# Designing an antibody Fv against an XRE family antidote protein

The target is a plasmid maintenance system antidote protein of the XRE family, from Geovibrionaceae. Its site combines a largely hydrophobic helical surface with adjoining loops.

Target sequence: MFDRSKITRELSHPGEILKDIYIADTPGLTQQKLAYALGVSFRTINQICNKHRGVTPEVAVRLAKYFNTSPELWLNLQMSYDLQKAERTVDVSNIKPMAV

Starting Fv: VH: QVQLTESGPGLVAPSQSLSITCTVSGFSIIFYHLHWVRQPPGKGLEWLVVIWANGNTYYNSALKSRLSISKDNSKSQVFLKMNSLQTDDTAMYYCARQVGQFYWGQGTTLTVSS VL: DIELTQSPATLSVTPGDSVSLSCRASQSVGSALHWYQQKSHESPRLLIKYASYSASGIPSRFSGSGSGTDFTLSINSVETEDFGMYFCQQIYSQPSTFGGGTKLEIK

Backbone model:
């Protein structure tokens, strides 16, 4: 159904979704308060929100519990972001498909 | 622009079933919790059900036996079904999205009458 | 379920009066309480989010206060367009619940 090869725009980093949807829609919630609630460092949350750090499975489980999402929501965002970056930057021209 | 639009049958006979669709635009429903809320004429708001971003559901216990919620992420649609309709199910039915605050649709009227 | 009790049920005032509407929760909801205005035949309009934050485009005469179990919506100098129903909603726990409303009407 969904055809990834037709997506030309940069996919959202999970940190953008965390910052611009989840934190932004919750007045009074700061990155610092979120880090405390999740039991992780402020640096971890800050670097994720600024796209300098990916969401790990451990952080995804914590985010899912806190926000009533699935862990897969965060991990799929991360995987799609990373895969798109890799498809645009990794040179595979020297790799031949396995013969049938 | 964020928009939620409810559509349904308008008029339904008692004992029949209701099916209402909420179609959204301007946001992706995979990131949000989606709610149904109803308001009988001249009365207050009654929360019915949520489907969370993780796909889990939670129903108003008084109505749980008659309600079901589902969504289709690829169509940006949320569906409410209610069985065994009675005249006191007559109401305006709203869908709403939520992470923090609710963002409401315009609502659709259901009249249950013979 | 967390029950929200609004009082008074009806408040009759003259334009220019200042008023306060009460919402009480059966258990603490922290600051997770919203206030709505609803006019006849319209969907609810968010006025105050998280007890005290104004929603976008809401006149400064509307303000909210409180935390825990006791919440207040204040309207300074009521205008004729302010008459209608006011509801509180808690989003602290599921199910999210609503108060019964306060009708603000012209005296």
């Amino acid at each position: 159904m969904f055809d990834r090869s037709k997506i030309t725009r940069e996919l959202s980093h999970p940190g953008e979704i965390l910052k611009d949807i989840y934190i932004a829609d919750t007045p009074g919630l700061t990155q610092q308060k979120l880090a405390y609630a999740l039991g992780v460092s402020f640096r971890t949350i800050n670097q994720i929100c600024n796209k300098h750090r990916g969401v790990t499975p451990e952080v995804a489980v914590r985010l899912a519990k806190y926000f009533n999402t699935s862990p897969e929501l965060w991990l799929n965002l991360q995987m799609s972001y990373d895969l798109q970056k890799a498809e645009r930057t990794v040179d595979v021209s020297n790799i031949k498909p396995m013969a049938v | 622009q964020v928009q939620l639009t409810e559509s349904g049958p308008g008029l339904v006979a008692p004992s029949q079933s209701l099916s209402i669709t909420c179609t959204v635009s301007g946001f992706s429903i995979i990131f949000y919790h989606l709610h149904w809320v109803r308001q009988p004429p001249g009365k207050g708001l009654e929360w019915l059900v949520v489907i969370w971003a993780n796909g889990n559901t939670y129903y108003n216990s008084a109505l749980k036996s008659r309600l079901s919620i589902s969504k289709d992420n690829s169509k940006s649609q949320v569906f409410l079904k209610m069985n065994s309709l009675q005249t006191d199910d007559t109401a305006m039915y709203y869908c709403a999205r939520q992470v923090g605050q609710f963002y409401w649709g315009q609502g659709t009227t259901l009249t249950v009458s013979s | 379920d967390i029950e929200l009790t609004q009082s008074p049920a009806t408040l009759s005032v003259t334009p220019g009066d200042s008023v306060s509407l009460s919402c009480r929760a059966s258990q603490s909801v922290g600051s997770a309480l919203h206030w709505y205005q609803q006019k006849s035949h319209e969907s609810p309009r968010l006025l105050i989010k998280y007890a005290s934050y104004s929603a976008s485009g809401i006149p400064s005469r509307f303000s909210g206060s409180g935390s825990g179990t006791d919440f207040t919506l204040s309207i300074n100098s009521v205008e004729t367009e302010d008459f209608g129903m006011y509801f509180c909603q808690q989003i602290y726990s599921q199910p999210s619940t609503f108060g019964g409303g306060t009708k603000l009407e012209i005296k």

All structures and binding effects here are computed predictions, so don't read them as experimental results. Numbering is sequential along each chain, and binder residues are marked VH or VL.

The target's helices contribute I17, I21, Y22, D25, F67, L73 and L77, while its loops contribute T26 to G28 and N68 to S70. At the start, CDR-H1 and CDR-H3 meet the helices, CDR-H2 lies along the N68 loop, and VL covers the P27 loop. Each candidate is built on and compared with the baseline, meaning the best design so far.

## The VH loops and the VL edge

Relative to the baseline, VH V99T with VL K49E and VL Y53I is predicted to disfavor complex formation. In the starting design, VH V99 in CDR-H3 rests against target Y22, while VL K49 in the framework and VL Y53 in CDR-L2 meet target P27. The candidate has no reliable bound model and is dropped. Putting a hydroxyl and a carboxylate beside these rings may be costly, but the three effects can't be separated.

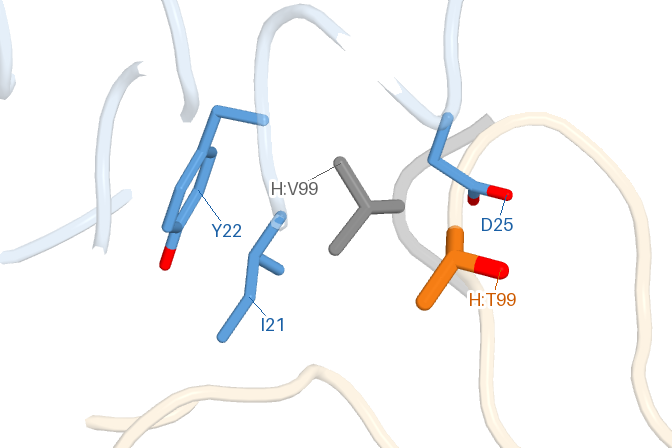
VH V99T is overlaid on the earlier pose near target I21, Y22 and D25, with the old side chain gray, the new one orange and target residues blue. Only one of the repeated predictions is pictured each time, with dashes for its possible hydrogen bonds; some don't hold up in repeat predictions, and the text doesn't count them.

If the binder takes on VH F31L, VH Y32M and VL Y50H, its engagement is expected to be impaired. In CDR-H1, VH F31 sits against target I17, L73 and L77, and VH Y32 against target I21. VL Y50 covers target T26 and P27. With all three rings replaced, no dependable pose emerges, perhaps because broad packing surfaces are lost. The baseline stays.

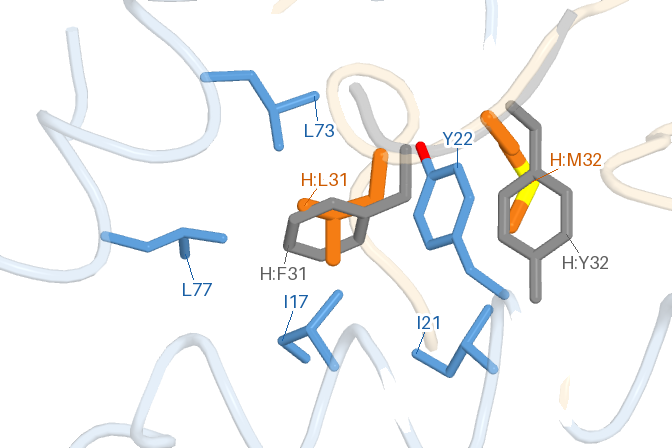
VH F31L and Y32M are shown with target I17, I21, Y22, L73 and L77.

I'd call VH A53S, VH V99L and VL Y53F together a predicted winner for binding. Where valine meets only target Y22, the longer VH L99 also reaches I21 and D25, and VH F31 gains packing against target Y22. VH S53 in CDR-H2 keeps alanine's contact with target T69, while VL F53 loses steady contact with target P27. Fuller coverage of the helix is a plausible explanation, though no replacement is isolated. All three enter the baseline.

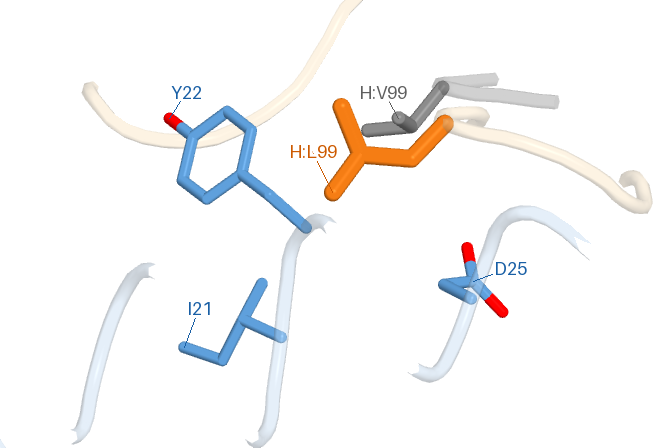
VH V99L is shown beside target I21, Y22 and D25.

The binder is next altered by VL K49L, and its modelled grip tightens. The lysine has no persistent contact in the current baseline, whereas leucine settles against target P27. A nonpolar side chain probably suits the proline ring better than a flexible, charged one. This framework replacement is kept.

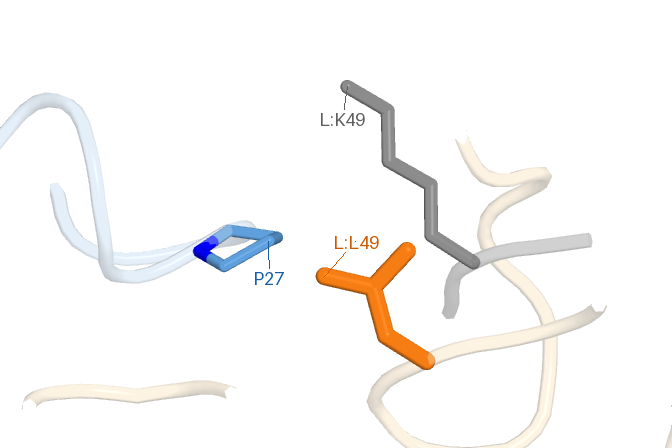
VL K49L is shown beside target P27.

Versus the baseline, the double reversion VH S53A and L99V is predicted to bind worse. Alanine still touches target T69, but valine gives up target I21 and D25, keeping only Y22. The backbone hydrogen bond from VH G100 to target D25 also disappears. The contacts point toward VH position 99, although only the pair is tested. Serine and leucine stay.

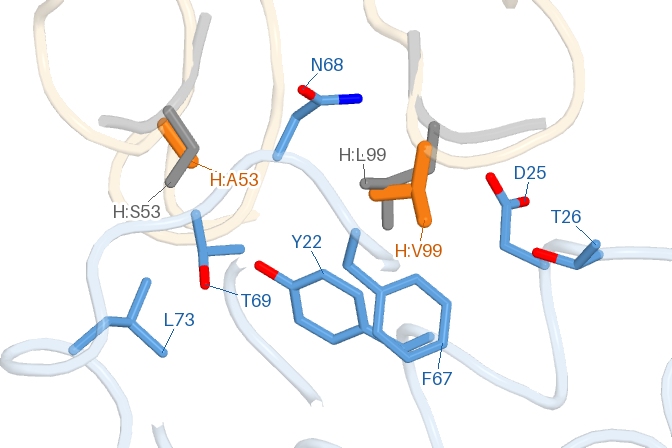
VH L99V and S53A are shown with target residues including Y22, D25 and T69.

## CDR-H1 and the base of CDR-H3

Consider VH Y103D, which is predicted to worsen binding sharply. This CDR-H3 tyrosine has no lasting target contact, and the aspartate candidate can't be placed with confidence, so contacts don't explain the loss. The ring may support the loop or the pairing of VH with VL. It is retained.

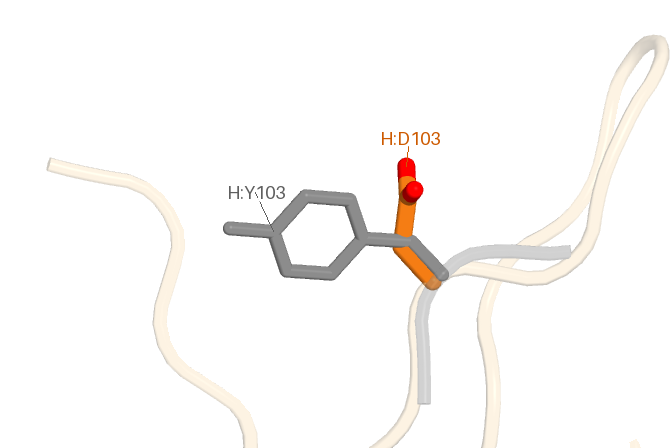
VH Y103D is shown with no target residue close enough to draw.

Relative to the baseline, VH F31V strongly disfavors the computed complex. The phenylalanine now spans target I17, I21, Y22, L73 and L77, and its backbone hydrogen-bonds to Y22. Valine gives no trustworthy pose and is discarded. It is hydrophobic too, but probably too short to bridge this patch.

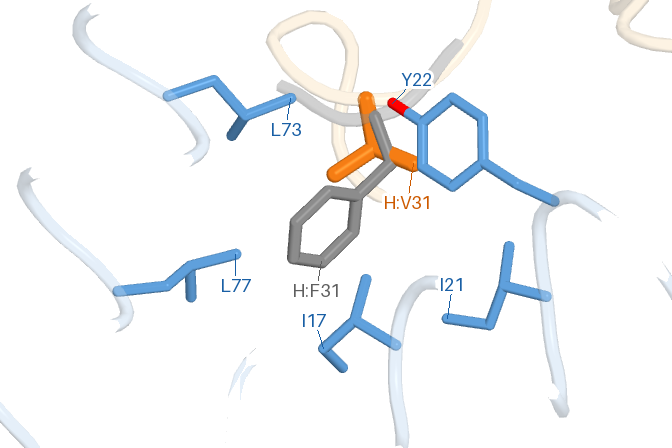
VH F31V is shown among target I17, I21, Y22, L73 and L77.

If the binder takes on VH Y32L, its predicted engagement is greatly impaired. Tyrosine lies against target I21, while the leucine candidate's placement is uncertain. Leucine could in principle pack with isoleucine, so I suspect the ring's shape or its hydroxyl matters, possibly in organizing CDR-H1. Tyrosine stays.

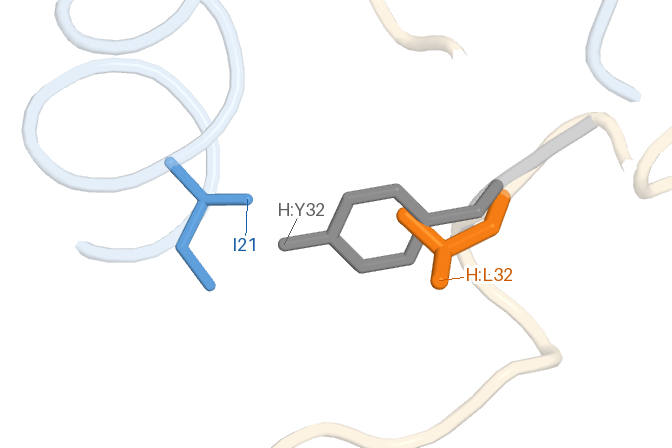
VH Y32L is shown next to target I21.

I'd call the combination of VH F31T, VH H33T and VL Y50N a heavy loser in predicted binding. It removes the VH F31 ring from the hydrophobic patch, along with the histidine that hydrogen-bonds to the target F67 backbone and touches N68. VL Y50 only grazes target T26 and P27 in this baseline. No reliable pose results, and the candidate is dropped. Losing the phenylalanine might be enough, so this says little about the other positions.

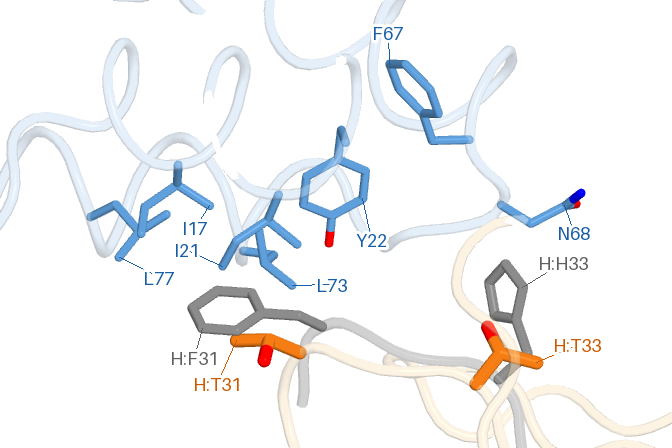
VH F31T and H33T are overlaid on the earlier pose near target I17, I21, Y22, F67, N68, L73 and L77.

With VH R97K and VL L49Q, the binder's modelled grip loosens. The arginine at the base of CDR-H3 just brushes target D25, and lysine makes no consistent contact. Glutamine still meets target P27, and VH Y103 gains a hydrogen bond to target D25. A more polar partner for the proline, or altered loop support, may outweigh that bond. Neither replacement is kept.

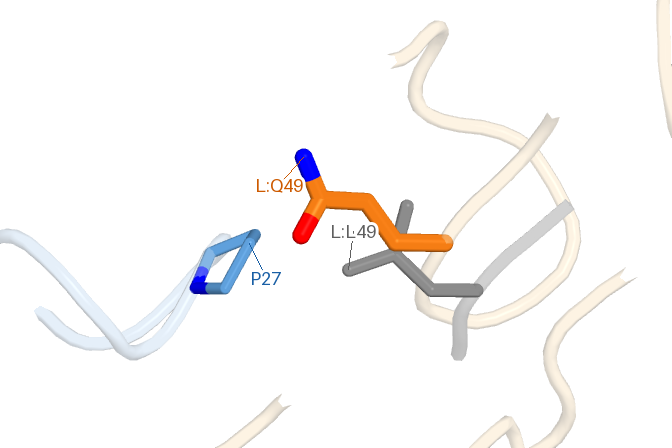
VL L49Q is shown beside target P27.

Versus the baseline, VH S28D with VH L34F is expected to bind better. Neither CDR-H1 position holds a target contact before or after, but VH Q101 in CDR-H3 now leans against target D25. An indirect adjustment of the loops is possible, though I can't assign it to either replacement. Both carry forward.

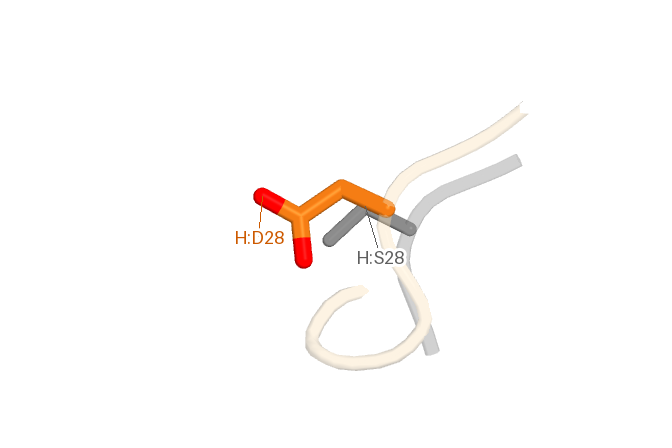
VH S28D is shown with no target residue near enough to draw.

## CDR-H3 and CDR-H1 around the target helices

Consider VH G100Y, which makes predicted binding far worse. The glycine backbone hydrogen-bonds to target D25, whereas the tyrosine candidate has no convincing bound arrangement. A bulky ring may not fit this close approach, or the turn may need backbone angles that favor glycine. The baseline is unchanged.

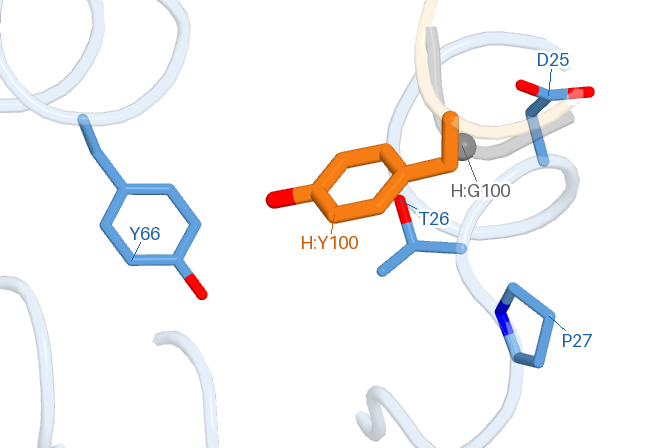
VH G100Y is shown with target D25, T26, P27 and Y66.

Relative to the baseline, VH G100S is predicted to disfavor complex formation severely. Serine keeps the backbone bond to target D25 and adds hydrogen bonds to that residue's backbone and side chain, but VH Q101 loses its packing there. Extra hydrogen bonds need not pay for strain or lost hydration. Since both small and large side chains fare badly, I infer that the local geometry suits glycine, which stays.

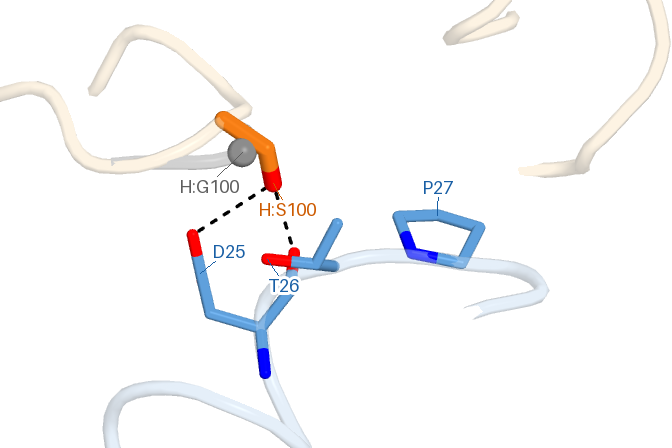
VH G100S is shown with target D25, T26 and P27.

If the binder takes on VH F31Q, its engagement is expected to be badly impaired. Phenylalanine's packing across target I17, I21, Y22, L73 and L77 gives way to an unresolved pose. Glutamine has more reach than valine, but its polar amide is presumably a poor substitute for a nonpolar ring. The candidate is set aside.

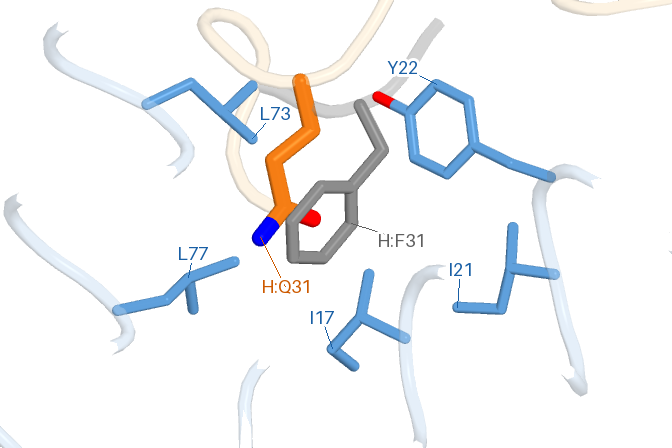
VH F31Q is shown among target I17, I21, Y22, L73 and L77.

I'd call VH I29M a winner for predicted binding. Neither side chain steadily touches the target, so the contacts offer no explanation. Methionine may fit better beneath CDR-H1, and it joins the baseline.

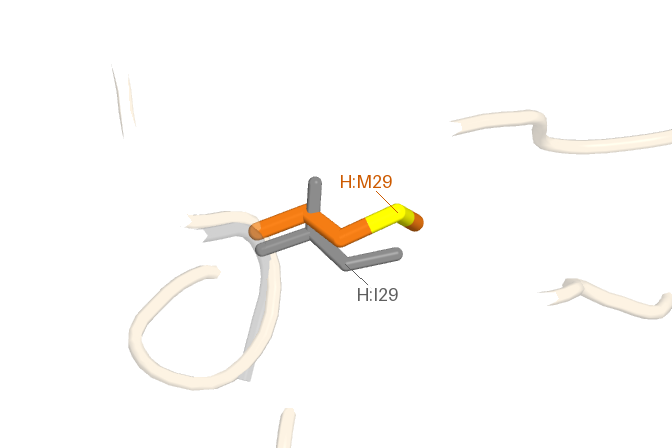
VH I29M is shown with no target residue within drawing range.

The binder is altered by VH F102V, and its computed grip tightens. This CDR-H3 position lacks a stable target contact with either residue. A smaller side chain might help the loop settle, but the contacts don't establish that. The replacement is kept.

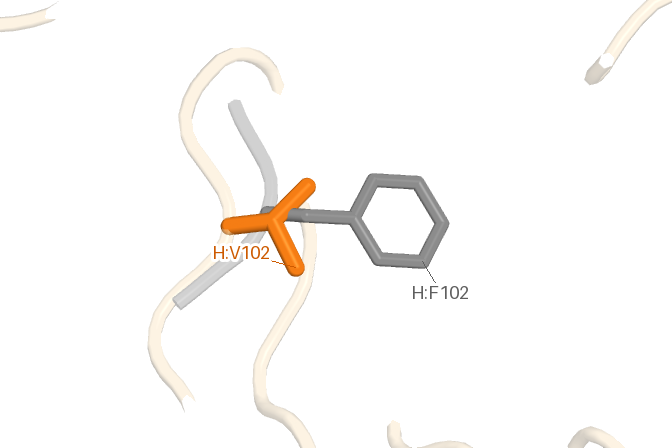
VH F102V is shown with no target residue close enough to include.

## The whole interface

The best design carries VH S28D, I29M, L34F, A53S, V99L and F102V, plus VL K49L and Y53F. It is predicted to bind far better than the start, and its interface is modelled with confidence.

Final Fv: VH: QVQLTESGPGLVAPSQSLSITCTVSGFDMIFYHFHWVRQPPGKGLEWLVVIWSNGNTYYNSALKSRLSISKDNSKSQVFLKMNSLQTDDTAMYYCARQLGQVYWGQGTTLTVSS VL: DIELTQSPATLSVTPGDSVSLSCRASQSVGSALHWYQQKSHESPRLLILYASFSASGIPSRFSGSGSGTDFTLSINSVETEDFGMYFCQQIYSQPSTFGGGTKLEIK

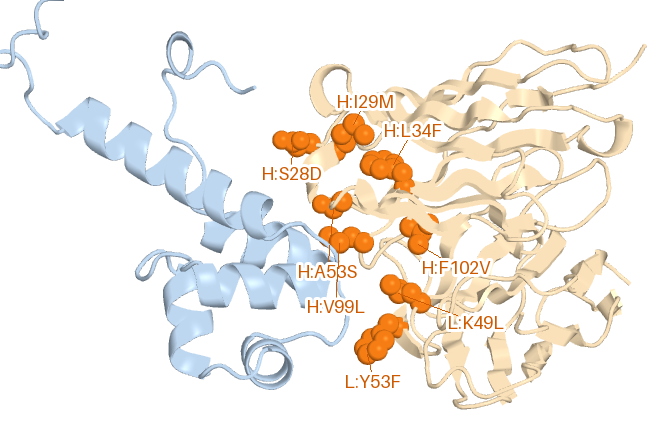
The final complex is shown with the target pale blue, the binder pale orange and side chains that differ from the start as orange spheres.

On the target's helical patch, the predictions favor aromatic VH F31 and Y32, with VH L99 reaching across target I21, Y22 and D25. They favor glycine at VH 100, whose backbone joins that of VH Q101 in hydrogen-bonding to target D25.

At target P27, they favor nonpolar VL L49, accompanied by the rings of VL Y50 and F53, the latter touching target P27 and G28 in the final model. VH H33, W52, S53 and N54 supply packing and hydrogen bonds along target F67 to S70, although none is tested alone.

The predictions argue against short or polar residues at VH 31, leucine at VH 32, added side chains at VH 100 and aspartate at VH 103. They also reward looking just behind the interface, where VH M29 and V102 each improve expected binding without a steady target contact.